The surface this antibody fragment covers is mostly beta strand, with a few loop residues at its edges, and it mixes aromatic, aliphatic and charged side chains. It belongs to a large polyvalent protein associated domain-containing protein from Lachnospiraceae.

The target sequence, possibly a single domain of that protein, is: MITTEELKKVEGNYFEVLQTGAFAVTLRSKNTGHYWHLIEREYPTFRHFVIYHKHNDSDEYHTQGTACNLTEAVSGIKSHDEFQMNGRKKVWKGKGRI

The starting Fv is: VH: EVQLVESGGGLVQPGGSLRLSCAASGFSIRFTYMHWVRQAPGKGLEWVGWISAYWGITDYADSVKGRFTISADTSKNTAYLQMNSLRAEDTAVYYCAREPFPKMYWGQGTLVTVSS VL: DIQMTQSPSSLSASVGDRVTITCRASQDIGMALAWYQQKPGKAPKLLIYSASYLESGVPSRFSGSGSGTDFTLTISSLQPEDFATYYCQQDLDLDLTFGQGTKVEIK

The two are predicted to dock like this:
């Protein structure tokens, strides 16, 4: 279950929280304006988040990946935002891909 | 008891359209992710797409994107699969299913045959 | 895209044999794996969820093991009613994928 304390970590200067539920949240990055739907999944020995992403309000969501917790999901979104904002400058993140 | 009942299958010509229904009982589809999964004769299982009514989100397999639309009517507790521009390779038994967490619940399936 | 590969695609065994079916995921899926049994003309029936948890009403001769990328379904003593096709399925994300199936035939 996503806690109030976890939500406070994502609210603030970076994200607008658009909609919340016990096991999911929809965020908008103030940096890119992109939309993110994060779904919590709990298994007996681990918990993770499924990450869905779209650029514009009228677009369809697509799967972007997973993260072990909400903090890592947020960190992944911020890293993705930095790549998008630097797209014209061809920023390299290790040889290969993310 | 969780129960899913598909209906609306039948014979349709290539290029035609058909709408399938999935009537749910024992839970509210509003707060779940509902799936469509299909199985062509003698073949394995293929995911088609899902809908969440509460979040207003759908997602589709590439093989059906642009041709199929999933919708839900929460007042009837029913999910729908609208299939347009049907092709012979869309011939399959279509199942609806409730999200797999903690475990997936399946309907009995409805047969769609796309043939001249 | 998480690809699920089952092995073998088919097998023949006698009543009483130990049967092992494997499933490999193209990426680490933790324990997010289910096993299904399907008989002709029927919907898939859940046997195992979360890699190793037996569904209610499933005989104890069925067991699941593994985590990460390699998973196994074991039938400890094959019975005549176990003639079926078996599928693995990942549920790490909502874009579900299934193994291609393993047909088990009784000699």
């Amino acid at each position: 279950m996503i806690t109030t304390e976890e939500l406070k970590k994502v609210e603030g200067n970076y994200f607008e929280v658009l909609q919340t539920g016990a096991f999911a949240v929809t965020l908008r990055s103030k940096n890119t304006g992109h939309y993110w739907h994060l779904i919590e999944r709990e298994y007996p020995t681990f918990r993770h988040f499924v990450i869905y992403h779209k650029h514009n309000d009228s677009d369809e969501y697509h799967t972007q990946g997973t993260a072990c917790n909400l903090t890592e999901a947020v960190s992944g979104i911020k890293s993705h935002d930095e790549f998008q904002m630097n797209g014209r400058k061809k920023v390299w993140k290790g040889k290969g891909r993310i | 008891e969780v129960q899913l009942v598909e209906s609306g299958g039948g014979l349709v010509q290539p290029g035609g359209s058909l709408r399938l229904s999935c009537a749910a009982s024992g839970f509210s589809i509003r707060f779940t992710y509902m799936h469509w999964v299909r199985q062509a004769p003698g073949k394995g299982l293929e995911w088609v797409g899902w809908i969440s009514a509460y979040w207003g989100i759908t997602d589709y397999a590439d093989s059906v994107k642009g041709r199929f639309t999933i919708s839900a009517d929460t007042s009837k507790n029913t999910a729908y699969l609208q299939m347009n521009s049907l092709r012979a390779e869309d011939t399959a038994v279509y199942y609806c299913a409730r999200e797999p967490f903690p475990k997936m619940y399946w309907g009995q399936g409805t047969l769609v045959t796309v043939s001249s | 895209d998480i690809q699920m590969t089952q092995s073998p695609s088919s097998l023949s065994a006698s009543v009483g044999d130990r049967v092992t079916i494997t499933c490999r995921a193209s990426q680490d899926i933790g324990m997010a794996l289910a096993w299904y049994q399907q008989k002709p003309g029927k919907a898939p029936k859940l046997l195992i969820y979360s890699a190793s948890y037996l569904e209610s009403g499933v005989p104890s001769r069925f067991s699941g093991s593994g985590s990460g990328t390699d998973f196994t379904l074991t039938i400890s003593s094959l019975q005549p009613e176990d003639f079926a096709t078996y599928y693995c399925q990942q549920d790490l994300d909502l874009d579900l994928t299934f193994g291609q199936g393993t047909k088990v035939e009784i000699k």

All structures and binding effects here come from a computer model, and none is measured. Binder residues carry the prefix HC (heavy chain) or LC (light chain), and unprefixed residues belong to the target. Numbering runs sequentially along each chain. Each round makes its replacements in the working design, the best variant so far.

What happens when HC I57K and LC L94N make two aliphatic side chains polar? Computed binding goes down sharply. In the starting design, HC I57 rests against H37 and Y61, and LC L94 against I39. Losing those hydrophobic contacts may be the cause, but the variant has no reliable modelled position, and the two effects cannot be separated.

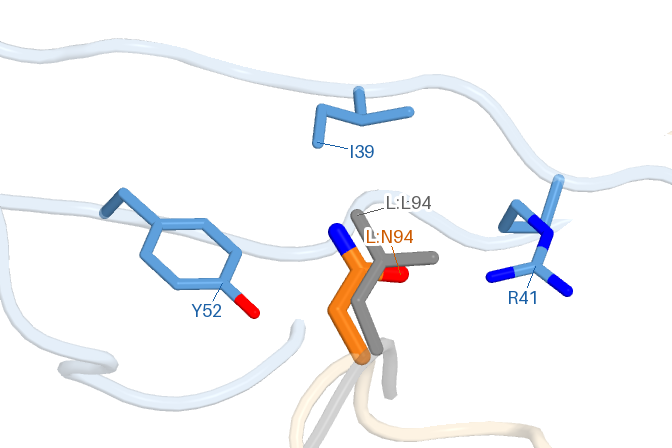
LC L94N is overlaid on the earlier pose, with the old side chain in gray, the new one in orange, and target I39, R41 and Y52 in blue. These views use one predicted model apiece and draw its polar contacts as dashes; the text follows the consensus of the predictions, so the two can differ.

How does HC I57Y fare alongside LC D95H? The pair brings a large predicted loss. Tyrosine may be too bulky beside H37 and Y61, while histidine replaces an aspartate that hydrogen-bonds to Y52. The model cannot place this variant with confidence either, so both explanations are tentative.

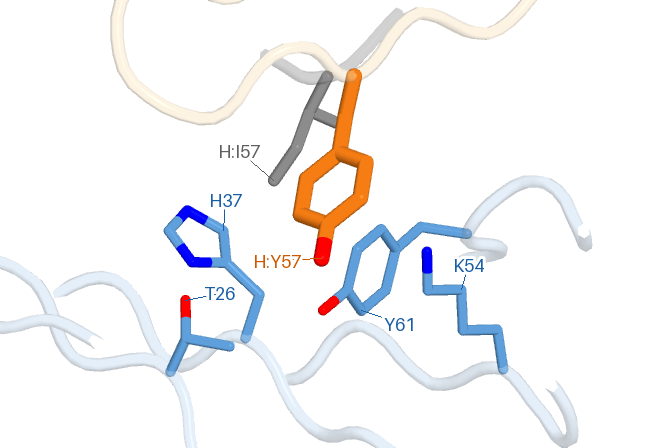
HC I57Y is overlaid on the earlier pose near target T26, H37, K54 and Y61.

What does the smaller ring of HC Y54H do? Predicted binding is reduced. The tyrosine lies against Q19, hydrogen-bonds to it through its own backbone, and also bonds to the backbone of T20. Histidine only grazes Q19, suggesting that it cannot fill the same space. The bonds from HC Y33 to H37 and LC D95 to Y52 disappear too.

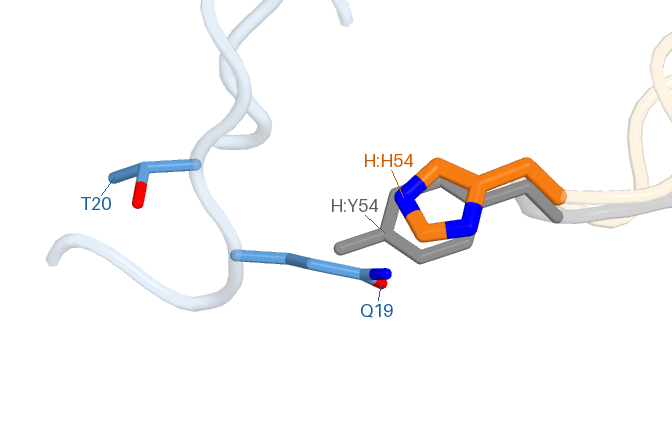
HC Y54H is shown with target Q19 and T20.

What comes of combining HC W50F with LC G30R? Computed binding goes up, and both replacements enter the working design. Phenylalanine keeps the tryptophan's contact with Y52, while arginine lays a long side chain against F46, which glycine hardly reaches. HC I57, LC L92 and LC L94 also gain contacts. The added packing may outweigh the hydrogen bonds lost at T20 and Y52, though neither replacement can be credited alone.

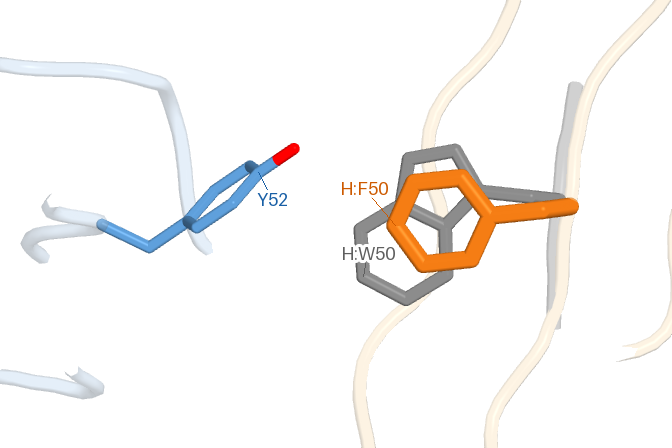
HC W50F is shown beside target Y52.

How does the interface respond to HC W55L? Predicted binding is essentially unchanged, and the working design keeps tryptophan. Its broad ring spans Q19, T20, G21, A24, V25 and H37. Leucine retains A24 and H37, reaches I39 and forms a backbone hydrogen bond to H37, which may make up for the surface it leaves.

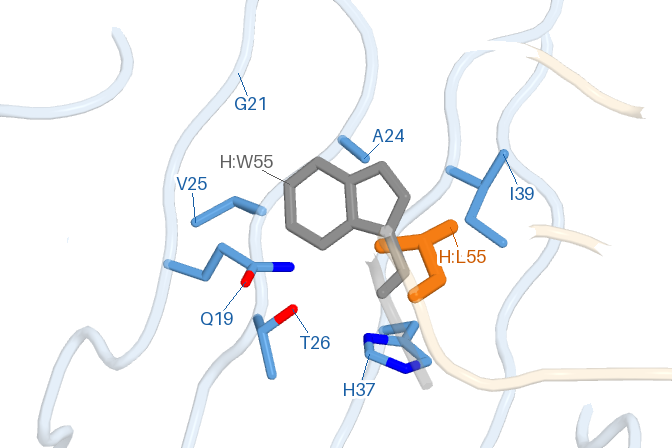
HC W55L is shown among target residues including Q19, A24, H37 and I39.

And HC W55F, at the same position? This is a predicted gain, and it is carried forward. Phenylalanine gives up G21 and V25 but holds Q19, T20, A24 and H37, and neighbouring HC Y54 regains its bond to T20. Leucine restores that bond too, so the likelier advantage is a compact ring that still reaches Q19 and T20.

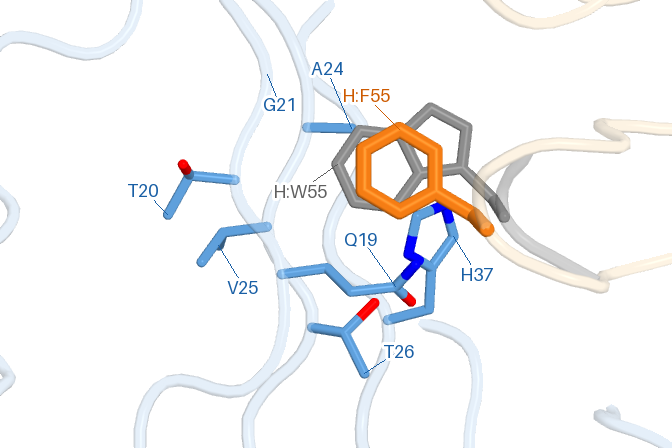
HC W55F is shown among target residues including Q19, T20, A24 and H37.

What if HC Y33I comes with HC F50W, a return to tryptophan? Computed binding stays about level, and neither is kept. Isoleucine preserves the tyrosine's contact with I39 but has no hydroxyl to bond with H37. The tryptophan touches I39 as well as Y52, so one replacement may be offsetting the other.

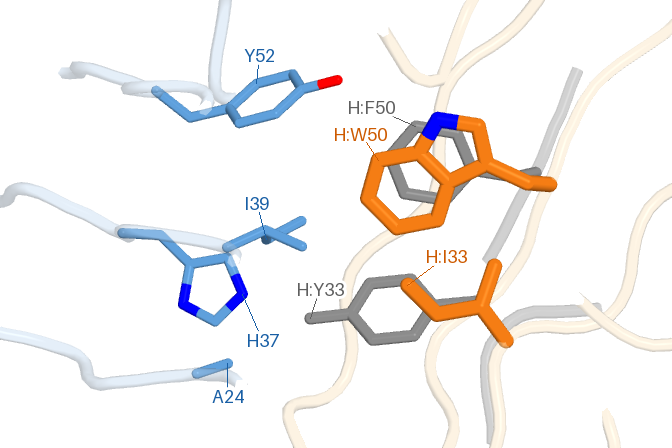
HC Y33I and HC F50W are shown with target A24, H37, I39 and Y52.

Where do LC A32Y and LC L94P take the design? Predicted binding is greatly reduced. LC A32 sits against Y43, where a tyrosine might not fit. LC L94 covers I39, R41 and V50, and proline would both shorten its reach and constrain the loop. No dependable structure emerges to show which matters more.

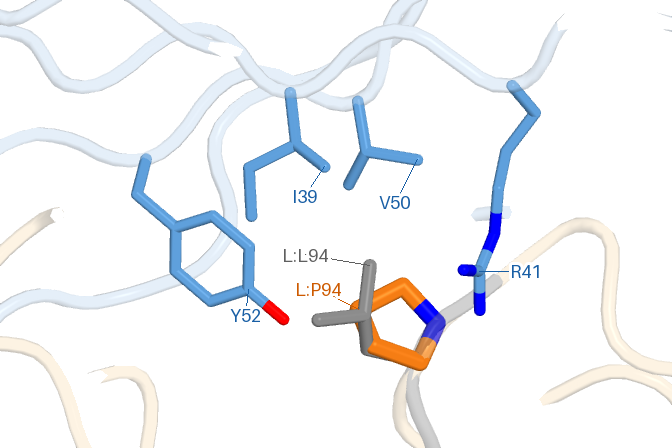
LC L94P is overlaid on the earlier pose near target I39, R41, V50 and Y52.

What is the effect of HC G56A with LC R30Y? There is no clear predicted change, so the working design stands. Alanine, like glycine, only brushes Y61, and tyrosine takes over the arginine's contact with F46. That contact seems to need no positive charge.

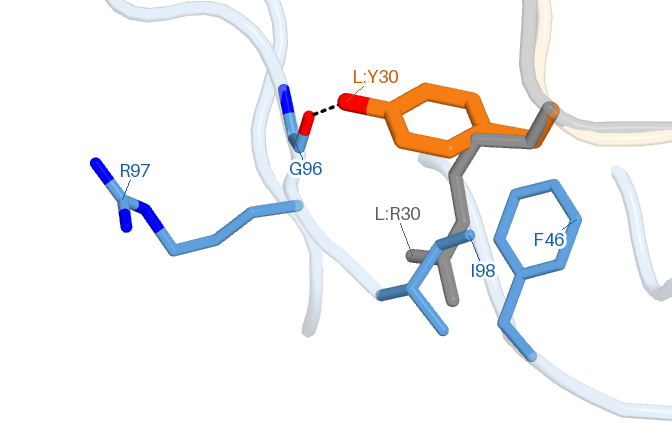
LC R30Y is shown with target F46, G96, R97 and I98.

How does HC Y33I behave on its own? Computed binding goes down. The hydrogen bond to H37 is gone, and this time the isoleucine scarcely reaches I39. Comparison with the earlier paired round suggests that HC W50 compensates there, perhaps by covering I39 itself.

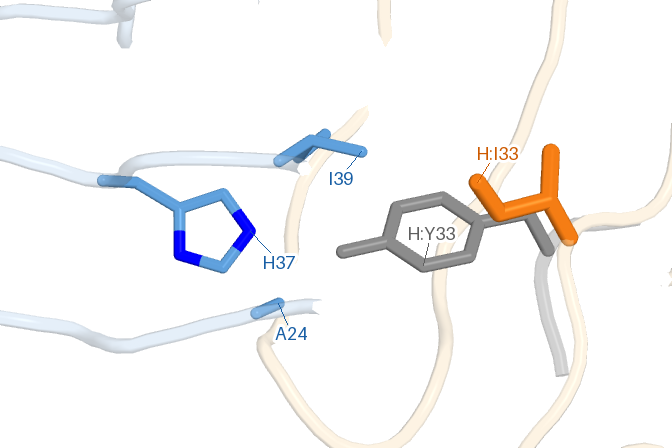
HC Y33I is shown with target A24, H37 and I39.

What follows from HC P100D, in the third heavy-chain binding loop? Predicted binding is improved, and aspartate joins the working design. The contacts do not explain it: neither residue touches the target consistently, and HC Y54 loses its bond to T20. A change in loop flexibility or local charge is one possibility.

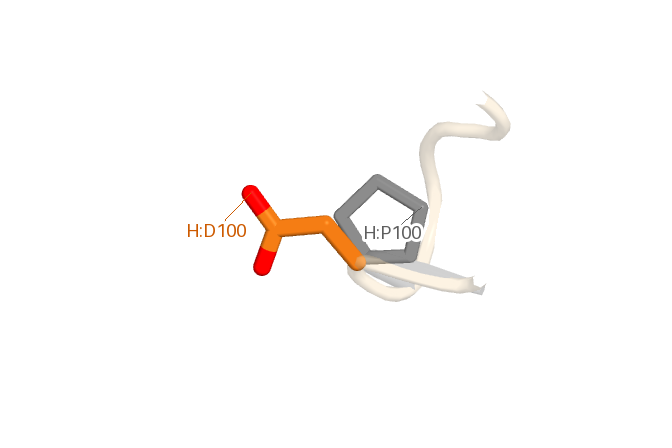
HC P100D is shown with no target residue near enough to draw.

What about exchanging one hydrophobic residue for another with LC M31L? Computed binding holds roughly steady, and methionine stays. It stretches across Y43, P44, T45 and F46, whereas leucine meets only F46. The wider reach apparently contributes little.

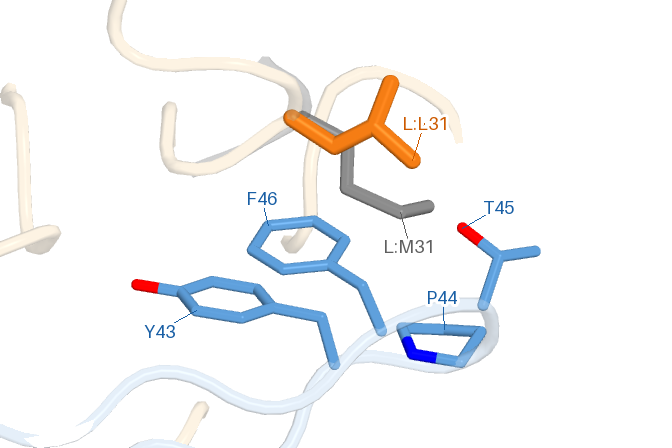
LC M31L is shown beside target Y43, P44, T45 and F46.

What happens when HC E99Q removes a charge? The result is a predicted loss. Glutamate forms a salt bridge with R41, while the similarly sized glutamine offers only a hydrogen bond. The backbones of LC D91 and LC D93 also lose their bonds to R41, so the charge may help hold that arginine where both chains can engage it.

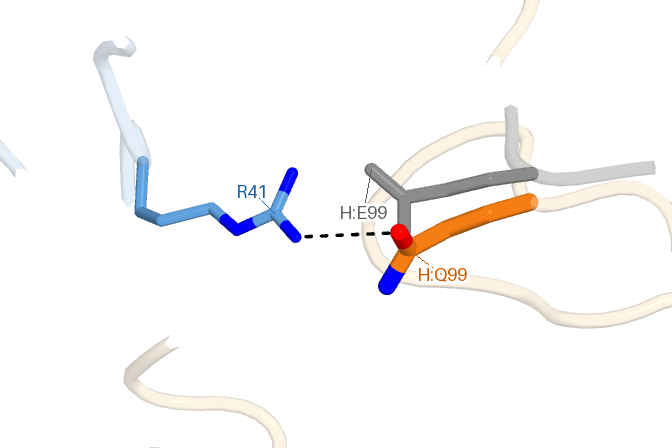
HC E99Q is shown with target R41.

How do HC F55W and LC L94E work out together? Computed binding falls steeply. Tryptophan recovers its old contacts, and glutamate forms a salt bridge with R41 while still touching I39, but the leucine's contact with V50 is lost. The binder shifts on the target, and HC Y33 loses its bond to H37. Either replacement could contribute.

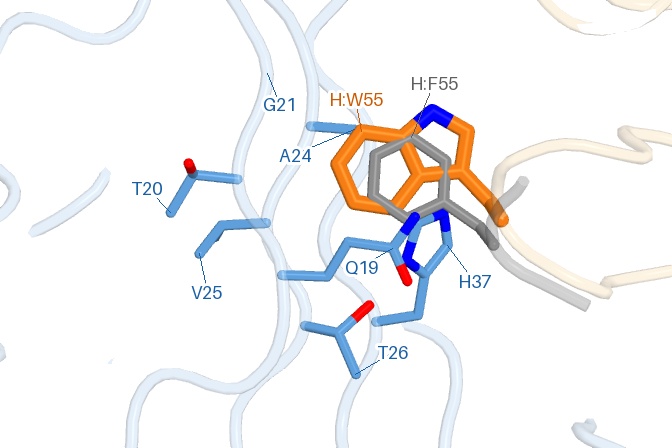
HC F55W is shown among target residues including Q19, G21, V25 and H37.

What does LC L94D do alone? It causes a large predicted loss. Aspartate gains a salt bridge with R41 and a hydrogen bond to Y52, but gives up the leucine's packing against I39, R41 and V50. HC Y33 also loses its hold on H37 and I39. The new polar bonds seem a poor trade for hydrophobic cover, which fits the losses in every round that replaces this leucine.

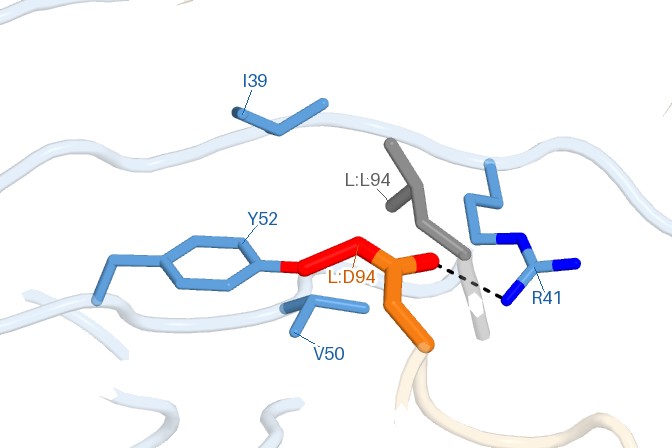
LC L94D is shown with target I39, R41, V50 and Y52.

The best design in the series carries HC W50F, HC W55F, HC P100D and LC G30R, and its predicted binding is far better than that of the starting Fv.

Its sequence is: VH: EVQLVESGGGLVQPGGSLRLSCAASGFSIRFTYMHWVRQAPGKGLEWVGFISAYFGITDYADSVKGRFTISADTSKNTAYLQMNSLRAEDTAVYYCAREDFPKMYWGQGTLVTVSS VL: DIQMTQSPSSLSASVGDRVTITCRASQDIRMALAWYQQKPGKAPKLLIYSASYLESGVPSRFSGSGSGTDFTLTISSLQPEDFATYYCQQDLDLDLTFGQGTKVEIK

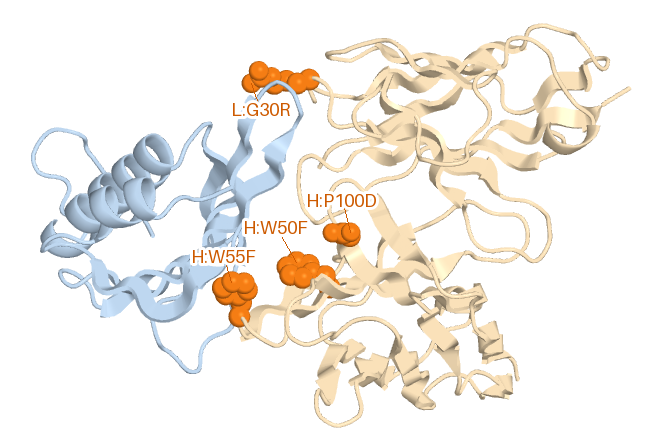
The whole final complex is shown with the target in pale blue, the binder in pale orange, and side chains that differ from the start as orange spheres.

Against this target, the predictions favor a negative charge at HC 99 to pair with R41, and a hydrophobic leucine at LC 94 to cover I39, R41 and V50. They also favor aromatic residues along the strands: tyrosine at HC 33 to bond with H37, tyrosine at HC 54 against Q19, and phenylalanine at HC 55. Aspartate is preferred to proline at HC 100, despite making no steady contact.

The support is less direct for an aromatic ring at HC 50 against Y52, isoleucine at HC 57, a small residue at LC 32, and a side chain at LC 30 long enough to reach F46, since these positions change only in pairs. LC 30 and LC 31 appear to tolerate some variety. The changes to avoid are neutralizing HC E99, shrinking HC Y33 or HC Y54 without compensation, and above all putting a polar residue or proline at LC 94, even when the replacement offers a salt bridge.